# A nanobody on a Bacillaceae glutaredoxin domain, edit by edit

## The starting design and how it sits

The target is a glutaredoxin domain-containing protein from Bacillaceae. The binder is a nanobody, a single antibody domain that grips mainly through three loops, CDR1 to CDR3. Structures and binding changes here are all computed by a model, and none has been measured. Residues are numbered sequentially along each chain shown.

Target: MNQREVQVYISSNCKECDDLLHFLDKKNVKYISKNTSRNKSYLKEIQEENVYVTPVVKAYGNWILGFQEDQLSDVLGL

Starting binder: QVQLVESGGGPVEAGGSLRLSCAASGRGADPHTMAWFRQAPGKEREFLSVLYLITDTTSIADSVKGRFTMSRDPAKITVYLQMNGLKPEDTAVYYCAATRGYLGDSDLREEEFDDWGQGTQVTVSS

Predicted structure:
């Protein structure tokens, strides 16, 4: 359980990222944020998985591209 | 929990500029949202600007848009309010506020912020 973190890749000045983070905080989801604009190694992490957009959520073995509220709720059991 | 200390206030002539600072400290300080408010004598606190620390997104209240800019120090939890073209109407105590959660634009109200600084006085003379 504790080894399967919710990880959120975001970029700076990104409205969709702001909306995602607001949703997660409102639902009291614990997550680790990875700002790809501040640390390019985070950008490399998602590009190695052929992901070229932010936000992206990695949770419980799933990659969710963009702020997909319904899919995110299903994966996290919200 | 989070201790906020504002600085940079003082007297300034109309048309002048000031830069306010707010340093956040304390063990476990990890606010996601920091904001500037002001309170003129006899008035309620007025929201001025917000910065979301995870994305560096800022939003500025319409009343000061184009004159005030919010920014942060990338190395520490310190935010700034750059105030240009100051007017006597800007005379107020300026407060820094913080909360752990990521607030939505409709939630940028005084009661949504958990931690407040003591304020710094800005006095604009004509």
């Amino acid at each position: 359980m504790n080894q399967r973190e919710v990880q959120v890749y975001i970029s700076s000045n990104c409205k969709e990222c702001d909306d995602l983070l607001h949703f997660l905080d409102k639902k009291n989801v614990k997550y680790i944020s990875k700002n790809t604009s501040r640390n390019k190694s985070y950008l490399k992490e998602i590009q190695e998985e052929n992901v070229y957009v932010t936000p992206v959520v990695k949770a419980y073995g799933n990659w969710i591209l963009g702020f997909q509220e319904d899919q995110l709720s299903d994966v996290l059991g919200l | 929990q989070v201790q906020l200390v504002e600085s940079g206030g003082g007297p300034v002539e109309a048309g002048g500029s000031l830069r306010l600072s707010c340093a956040a400290s304390g063990r476990g300080a990890d606010p996601h949202t920091m904001a500037w408010f002001r309170q003129a004598p006899g008035k309620e606190r007025e929201f001025l600007s917000v910065l979301y620390l995870i994305t560096d997104t800022t939003s500025i209240a319409d009343s000061v848009k184009g004159r005030f800019t919010m920014s942060r120090d990338p190395a520490k939890i310190t935010v700034y309010l750059q105030m240009n073209g100051l007017k006597p109407e800007d005379t107020a105590v300026y407060y820094c506020a913080a909360t752990r959660g990521y607030l939505g634009d409709s939630d940028l109200r005084e009661e949504e912020f958990d931690d407040w600084g003591q304020g710094t006085q800005v006095t604009v003379s004509s």

In the starting model, CDR2 and CDR3 do most of the work. In CDR2, binder Ile54 packs on the target's Ile10, Leu21 and Ser33, while its backbone hydrogen-bonds to Asn35 and Arg38. Binder Thr55 and Thr57 both hydrogen-bond to the target's Asp18, and binder Asp56 forms a salt bridge with the target's Arg38. In CDR3, binder Tyr102 lies across the target's Asp18, Leu21, His22 and Asp25. From CDR1, binder His32 hydrogen-bonds to the target's Asp25. The surface is mixed: a greasy patch flanked by acids on one side and an arginine on the other.

Each step below is compared with the working design, the best version so far.

## Step 1: isoleucine 54 to tryptophan, threonine 57 to glutamine

According to the prediction, isoleucine 54 to tryptophan with threonine 57 to glutamine makes the binder far worse at holding the target. Both sit in CDR2. Ile54 fills the greasy patch at the target's Ile10, Leu21 and Ser33, and Thr57 hydrogen-bonds to Asp18. The model finds no settled placement for the variant. Both new side chains are larger, which may be the trouble, but the pair doesn't show which matters. The working design stays as it was.

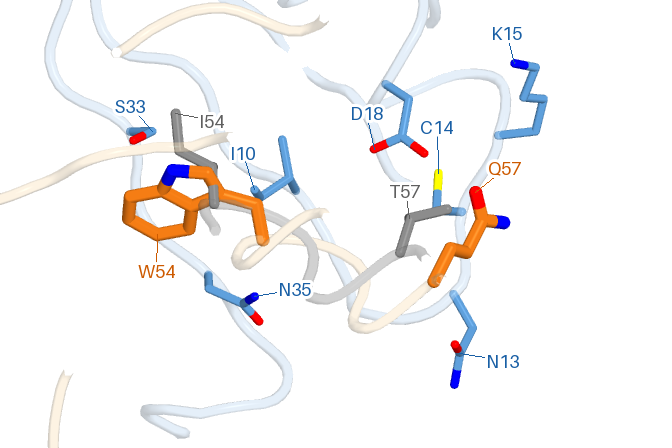
Isoleucine 54 to tryptophan and threonine 57 to glutamine, with the old side chains gray, the new ones orange, and target residues including Ile10, Asp18 and Ser33 blue. Only one of the repeated predictions is pictured each time, with dashes for its possible hydrogen bonds; a bond that most other predictions lack is treated as absent in the text.

## Step 2: tyrosine 102 to aspartate

The tyrosine 102 to aspartate variant is predicted to be a far weaker binder than the working design. In CDR3, Tyr102 hydrogen-bonds to the target's Asp18 and packs on Asp18, Leu21, His22 and Asp25. The variant has no reliable modelled position. A likely reason is charge: aspartate would bring a negative group towards two target acids. Tyrosine stays.

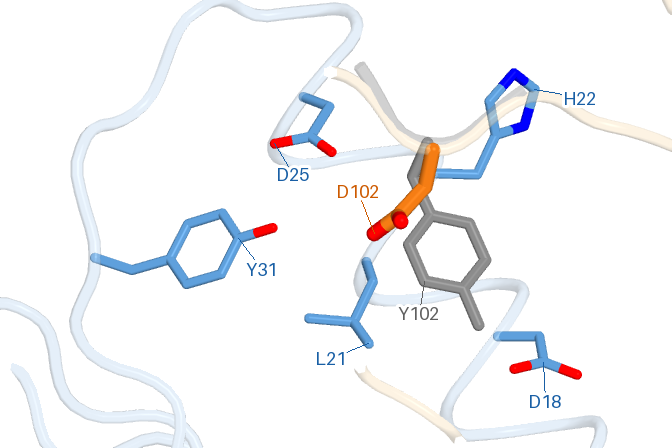
Tyrosine 102 to aspartate, beside the target's Asp18, Leu21, His22 and Asp25.

## Step 3: threonine 57 to serine, glycine 101 to aspartate

My guess, following the model, is that threonine 57 to serine with glycine 101 to aspartate strengthens binding. In CDR2, Ser57 keeps the hydrogen bond to the target's Asp18 but loses threonine's packing there. In CDR3, Gly101 has only marginal contact with the target's Asp25, and Asp101 places a like charge near it. Elsewhere, the backbone of binder Tyr102 gains a hydrogen bond to the target's His22, while binder Thr55 no longer packs on Asp18. These contacts don't clearly explain the gain, and neither edit can claim it alone. Both are carried forward.

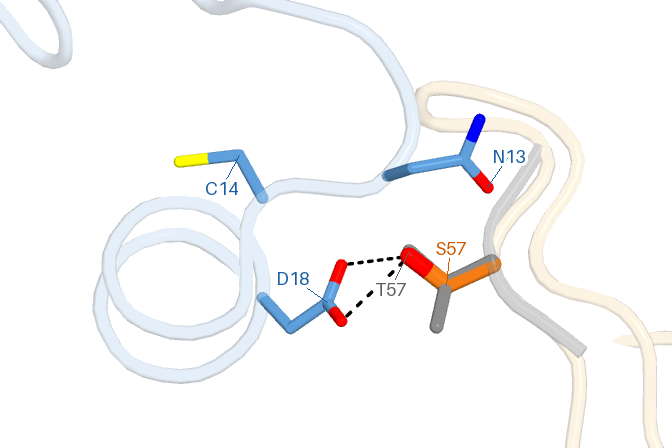
Threonine 57 to serine, near the target's Asn13, Cys14 and Asp18.

## Step 4: leucine 53 to tyrosine, serine 57 to tryptophan

Predicted affinity for the variant with leucine 53 to tyrosine and serine 57 to tryptophan goes down sharply. Both edits are in CDR2. Leu53 meets the target's Arg38 through a backbone hydrogen bond, and Ser57 hydrogen-bonds to Asp18. With two aromatics installed, the model can't place the binder with confidence. The added bulk may be poorly tolerated, though the pair leaves open where. Neither edit is kept.

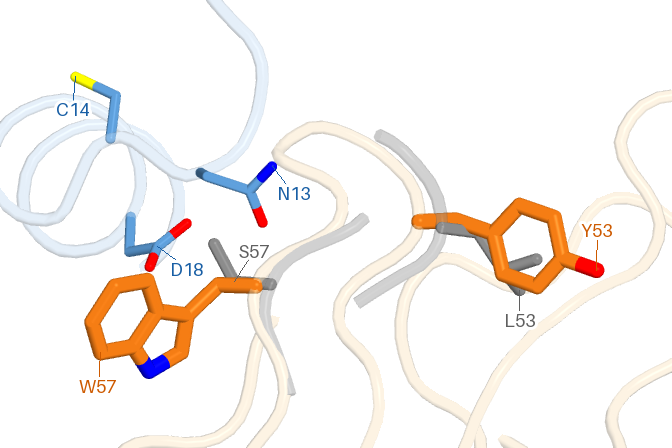
Leucine 53 to tyrosine and serine 57 to tryptophan, near the target's Asn13, Cys14 and Asp18.

## Step 5: aspartate 56 to tyrosine, leucine 103 to tyrosine

Following aspartate 56 to tyrosine and leucine 103 to tyrosine, the modelled complex with the target is far less stable. Asp56, in CDR2, holds the target's Arg38 in a salt bridge; Leu103, in CDR3, only grazes His22. No dependable pose emerges for the variant. Tyrosine is neutral and can't replace the salt bridge, which probably contributes, but leucine 103 changes too. The working design is unchanged.

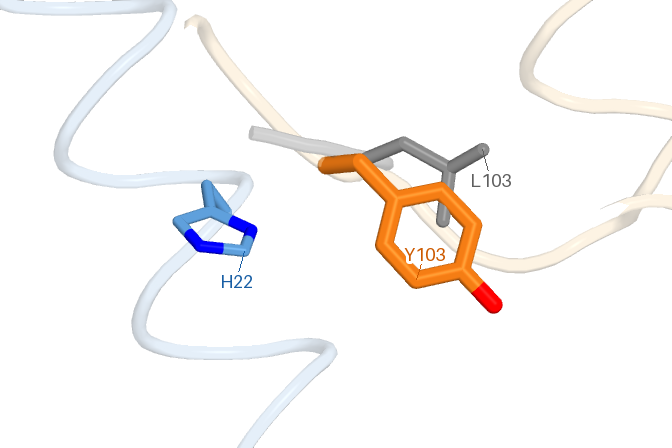
Leucine 103 to tyrosine, beside the target's His22.

## Step 6: isoleucine 54 to tryptophan, serine 57 to arginine

Given isoleucine 54 to tryptophan and serine 57 to arginine, the variant is expected to fall far short of the working design in binding the target. Tryptophan returns at the greasy CDR2 position, this time with a positive charge at 57, where serine hydrogen-bonds to the target's Asp18. Opposite charge might look attractive beside that acid, yet the modelled interface doesn't settle. Bulk is again a plausible cause, with the two edits still entangled. Both are dropped.

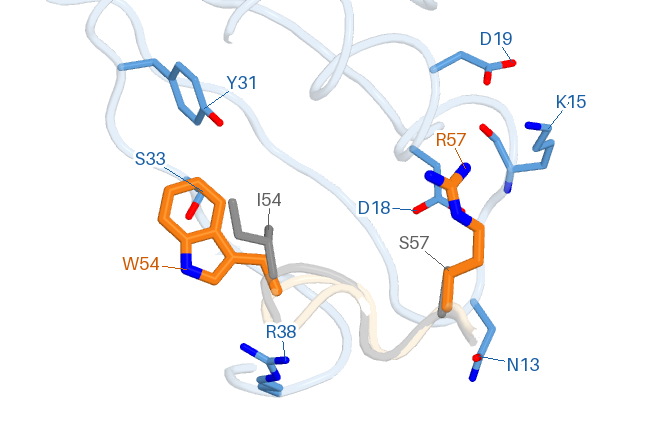
Isoleucine 54 to tryptophan and serine 57 to arginine, near the target's Asp18, Ser33 and Arg38.

## Step 7: aspartate 56 to tryptophan

According to the prediction, aspartate 56 to tryptophan makes the binder far worse at holding the target. This single edit in CDR2 removes the acid that pairs with the target's Arg38, and the model offers no trustworthy placement afterwards. Tryptophan is large and uncharged, so the lost salt bridge is the likeliest reason. Aspartate stays.

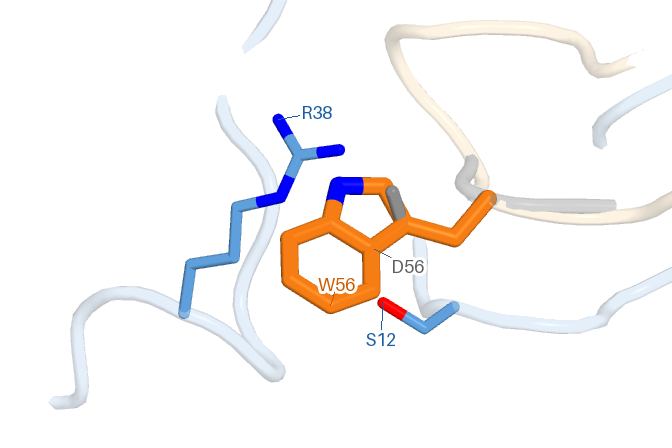
Aspartate 56 to tryptophan, near the target's Ser12 and Arg38.

## Step 8: serine 57 to threonine, aspartate 105 to serine

The variant with serine 57 to threonine and aspartate 105 to serine is predicted to be a far weaker binder than the working design. In CDR2, Ser57 hydrogen-bonds to the target's Asp18; in CDR3, Asp105 forms a salt bridge with the target's Lys15. The variant's pose is unresolved. Threonine resembles serine, whereas serine at 105 can't supply aspartate's charge, so the second edit is the likelier culprit, though not a proven one. Both revert.

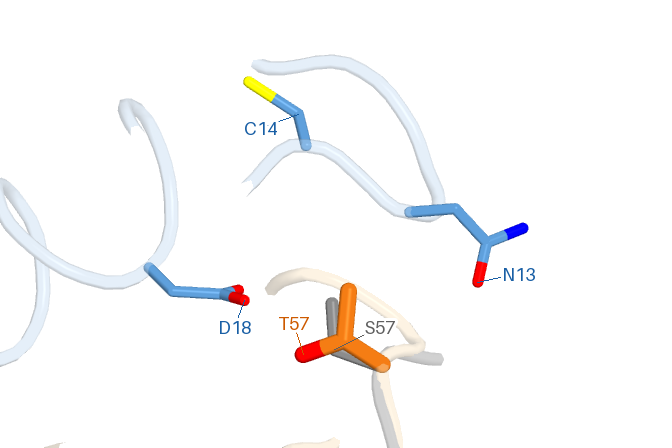
Serine 57 to threonine, near the target's Asn13, Cys14 and Asp18.

## Step 9: threonine 55 to serine

My guess, from the modelled interface, is that threonine 55 to serine leaves binding about unchanged. In CDR2, residue 55 shares a backbone-to-backbone hydrogen bond with the target's Asn13 and also hydrogen-bonds to Asp18. Serine keeps both. It retains the hydroxyl and loses only a methyl group, which fits the flat result. With no gain, threonine remains.

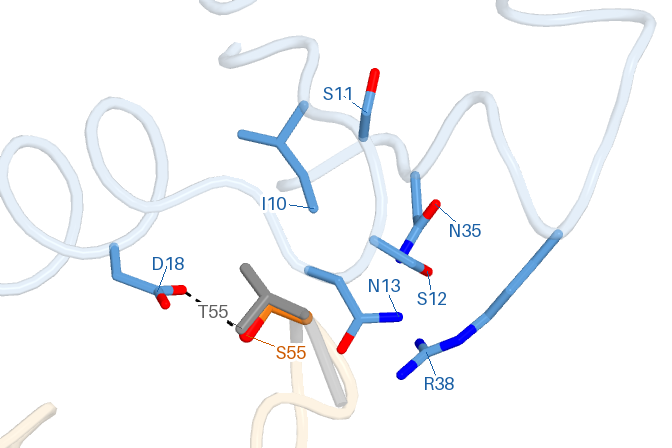
Threonine 55 to serine, near the target's Asn13, Asp18 and Asn35.

## Step 10: aspartate 101 to tyrosine, tyrosine 102 to phenylalanine

Predicted affinity for the variant with aspartate 101 to tyrosine and tyrosine 102 to phenylalanine goes down sharply. These neighbours sit in CDR3, Asp101 close to the target's Asp25 and Tyr102 across Asp18, Leu21, His22 and Asp25. The model loses a confident placement. Phenylalanine lacks the hydroxyl behind tyrosine's hydrogen bond to Asp18, which may hurt, but the edit at 101 could matter as much. Neither is carried forward.

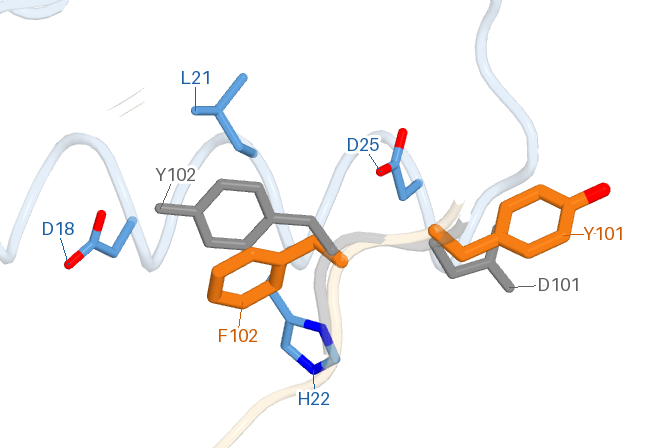
Aspartate 101 to tyrosine and tyrosine 102 to phenylalanine, near the target's Asp18, Leu21, His22 and Asp25.

## Step 11: isoleucine 54 to tryptophan

Following isoleucine 54 to tryptophan, the modelled complex with the target is far less stable. Here the CDR2 edit stands alone. Ile54 packs on the target's Ile10, Leu21 and Ser33, and no convincing pose survives the change. Tryptophan is probably too large for this spot. That is enough to account for steps 1 and 6, so the edits at 57 in those pairs remain unjudged. Isoleucine stays.

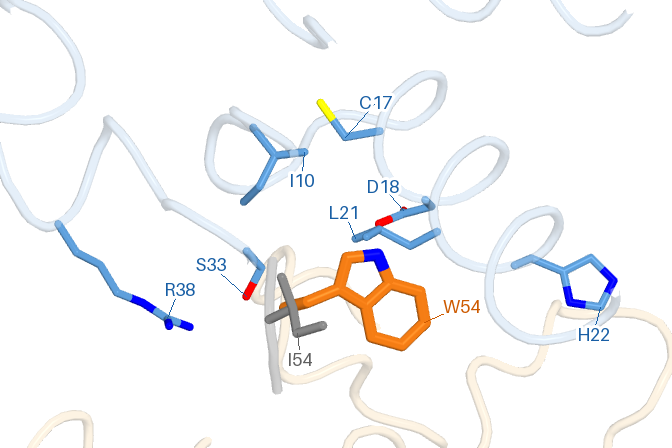
Isoleucine 54 to tryptophan, near the target's Ile10, Leu21, Ser33 and Arg38.

## Step 12: isoleucine 54 to leucine

Given isoleucine 54 to leucine, the variant is expected to surpass the working design in binding the target. Leu54 still packs on the target's Leu21 and Ser33, trades Ile10 for Tyr31, and keeps its backbone hydrogen bond to Asn35 while losing the one to Arg38. Leucine is as greasy as isoleucine and similar in size, so it plausibly suits the same patch, though the contacts don't show why it does better. Leucine joins the working design.

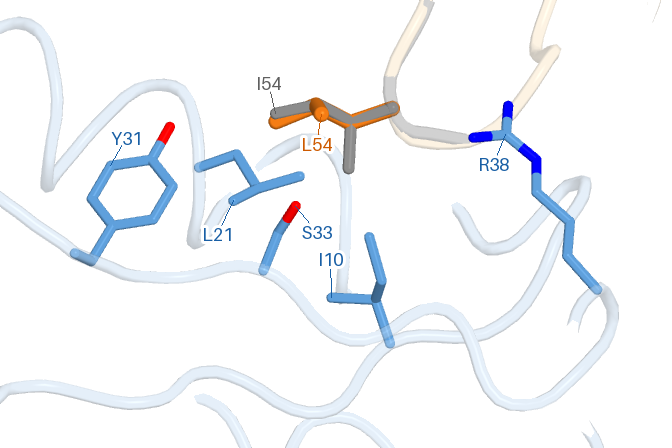
Isoleucine 54 to leucine, near the target's Ile10, Leu21, Tyr31 and Ser33.

## Step 13: tyrosine 102 to threonine

According to the prediction, tyrosine 102 to threonine makes the binder better at holding the target. This CDR3 residue gives up its hydrogen bond to the target's Asp18 and its packing on Asp18 and Asp25. It still packs on the target's Leu21 and His22, and its backbone bonds to His22 and Asp25 remain. Meanwhile binder Tyr52 and Thr55 now pack on Asp18, and binder Asp101 on Asp25; Leu54 loses Tyr31. Perhaps the smaller, uncharged side chain lets its neighbours approach. Threonine is carried forward.

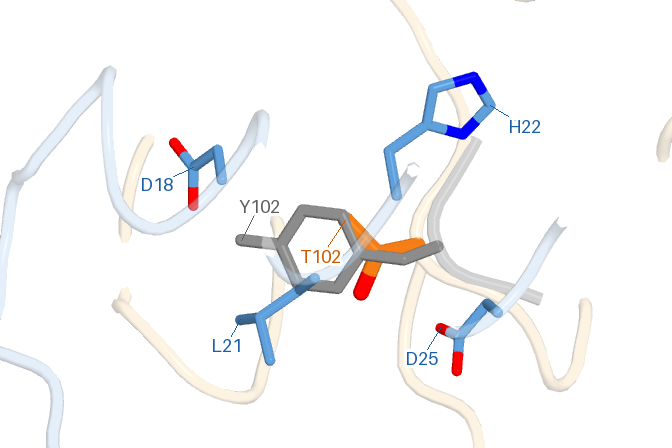
Tyrosine 102 to threonine, near the target's Asp18, Leu21, His22 and Asp25.

## Step 14: histidine 32 to serine, aspartate 101 to glycine

The variant with histidine 32 to serine and aspartate 101 to glycine is predicted to be a far weaker binder than the working design. His32, in CDR1, hydrogen-bonds to the target's Asp25; Asp101, in CDR3, packs on that same residue despite the like charge. The model reaches no firm pose. Both replacements are smaller and may leave Asp25 poorly covered, but their effects can't be separated. Histidine and aspartate stay.

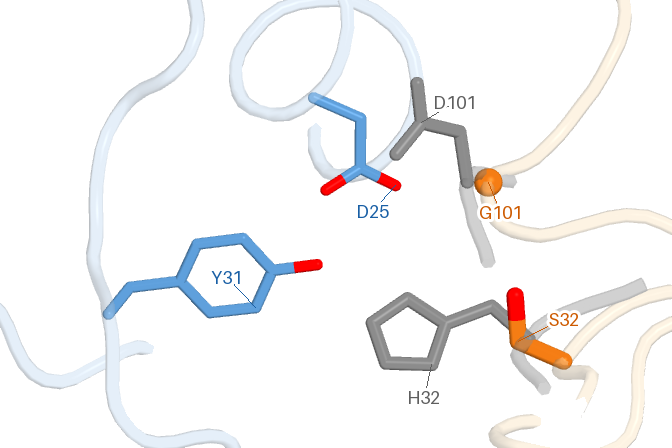
Histidine 32 to serine and aspartate 101 to glycine, near the target's Tyr31 and Asp25.

## Step 15: tyrosine 52 to histidine, leucine 103 to isoleucine

My guess, going by the model, is that tyrosine 52 to histidine with leucine 103 to isoleucine weakens binding severely. In CDR2, Tyr52 packs on the target's Asp18; in CDR3, Leu103 has slight contact with His22. The variant's placement is uncertain. Histidine's smaller ring may cover Asp18 less well, but such modest contacts don't really explain so large a loss. The working design holds.

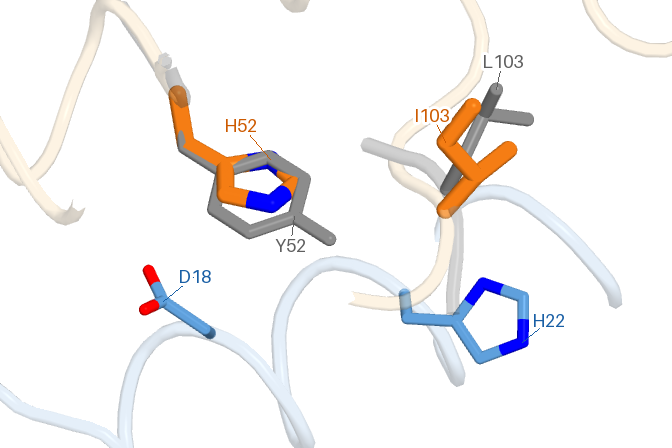
Tyrosine 52 to histidine and leucine 103 to isoleucine, near the target's Asp18 and His22.

## Step 16: serine 57 to glycine

Predicted affinity for the serine 57 to glycine variant stays about the same. Glycine has no side chain to hydrogen-bond with the target's Asp18, and keeps only faint contact there and at Asn13. Elsewhere, binder Thr102 now packs on Asp18 and binder Asp107 hydrogen-bonds to the target's His22, which may offset the loss. Serine remains.

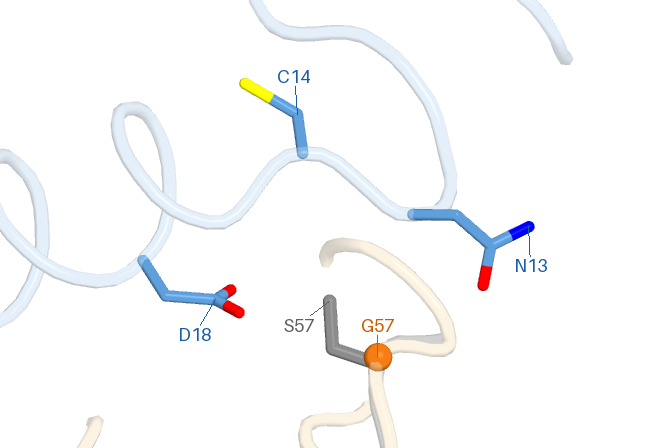
Serine 57 to glycine, near the target's Asn13, Cys14 and Asp18.

## The final design

The best design is the one reached at step 13. It carries isoleucine 54 to leucine, threonine 57 to serine, glycine 101 to aspartate and tyrosine 102 to threonine, and it is predicted to bind far better than the start, with a confident modelled interface.

Final binder: QVQLVESGGGPVEAGGSLRLSCAASGRGADPHTMAWFRQAPGKEREFLSVLYLLTDSTSIADSVKGRFTMSRDPAKITVYLQMNGLKPEDTAVYYCAATRDTLGDSDLREEEFDDWGQGTQVTVSS

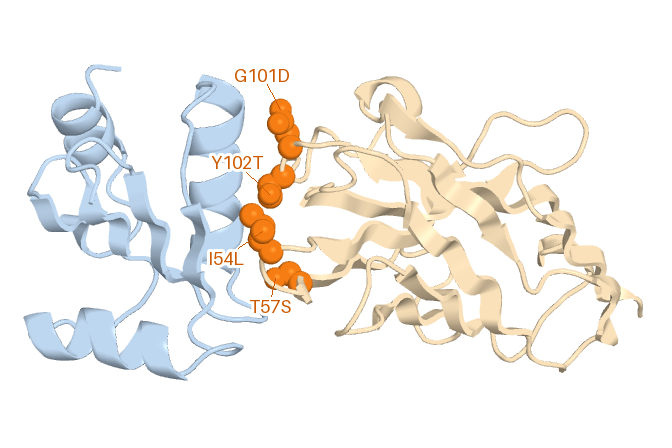
The whole final complex, target pale blue and binder pale orange, with the side chains that differ from the start as orange spheres.

## What this target wants from a binder

The predictions favor a mid-sized greasy side chain at binder position 54, against the target's Leu21 and Ser33: leucine over isoleucine, and not tryptophan. They favor aspartate at 56 to pair with the target's Arg38; tryptophan alone fails there, and tyrosine fails in a pair.

At 102, facing the target's Leu21 and His22 between two acids, they favor small, uncharged threonine. Tyrosine is workable, aspartate is not, and phenylalanine was tried only alongside another edit. At 55, a small hydroxyl side chain facing Asp18 is enough, whether threonine or serine.

Position 57 accepts serine or glycine equally, so its hydrogen bond to Asp18 seems dispensable. Larger residues there appear only in failing pairs, which leaves them doubtful rather than excluded.

Other advice is more tentative. Keeping Asp105 for the target's Lys15, His32 and Asp101 near Asp25, and Tyr52, Leu53 and Leu103 as they are is the cautious choice, because each was replaced only in pairs that failed. Testing those edits singly would teach the most. Overall, the predictions favor matching charge to the target's Arg38 and Lys15, keeping new acids away from position 102, and avoiding bulk at position 54.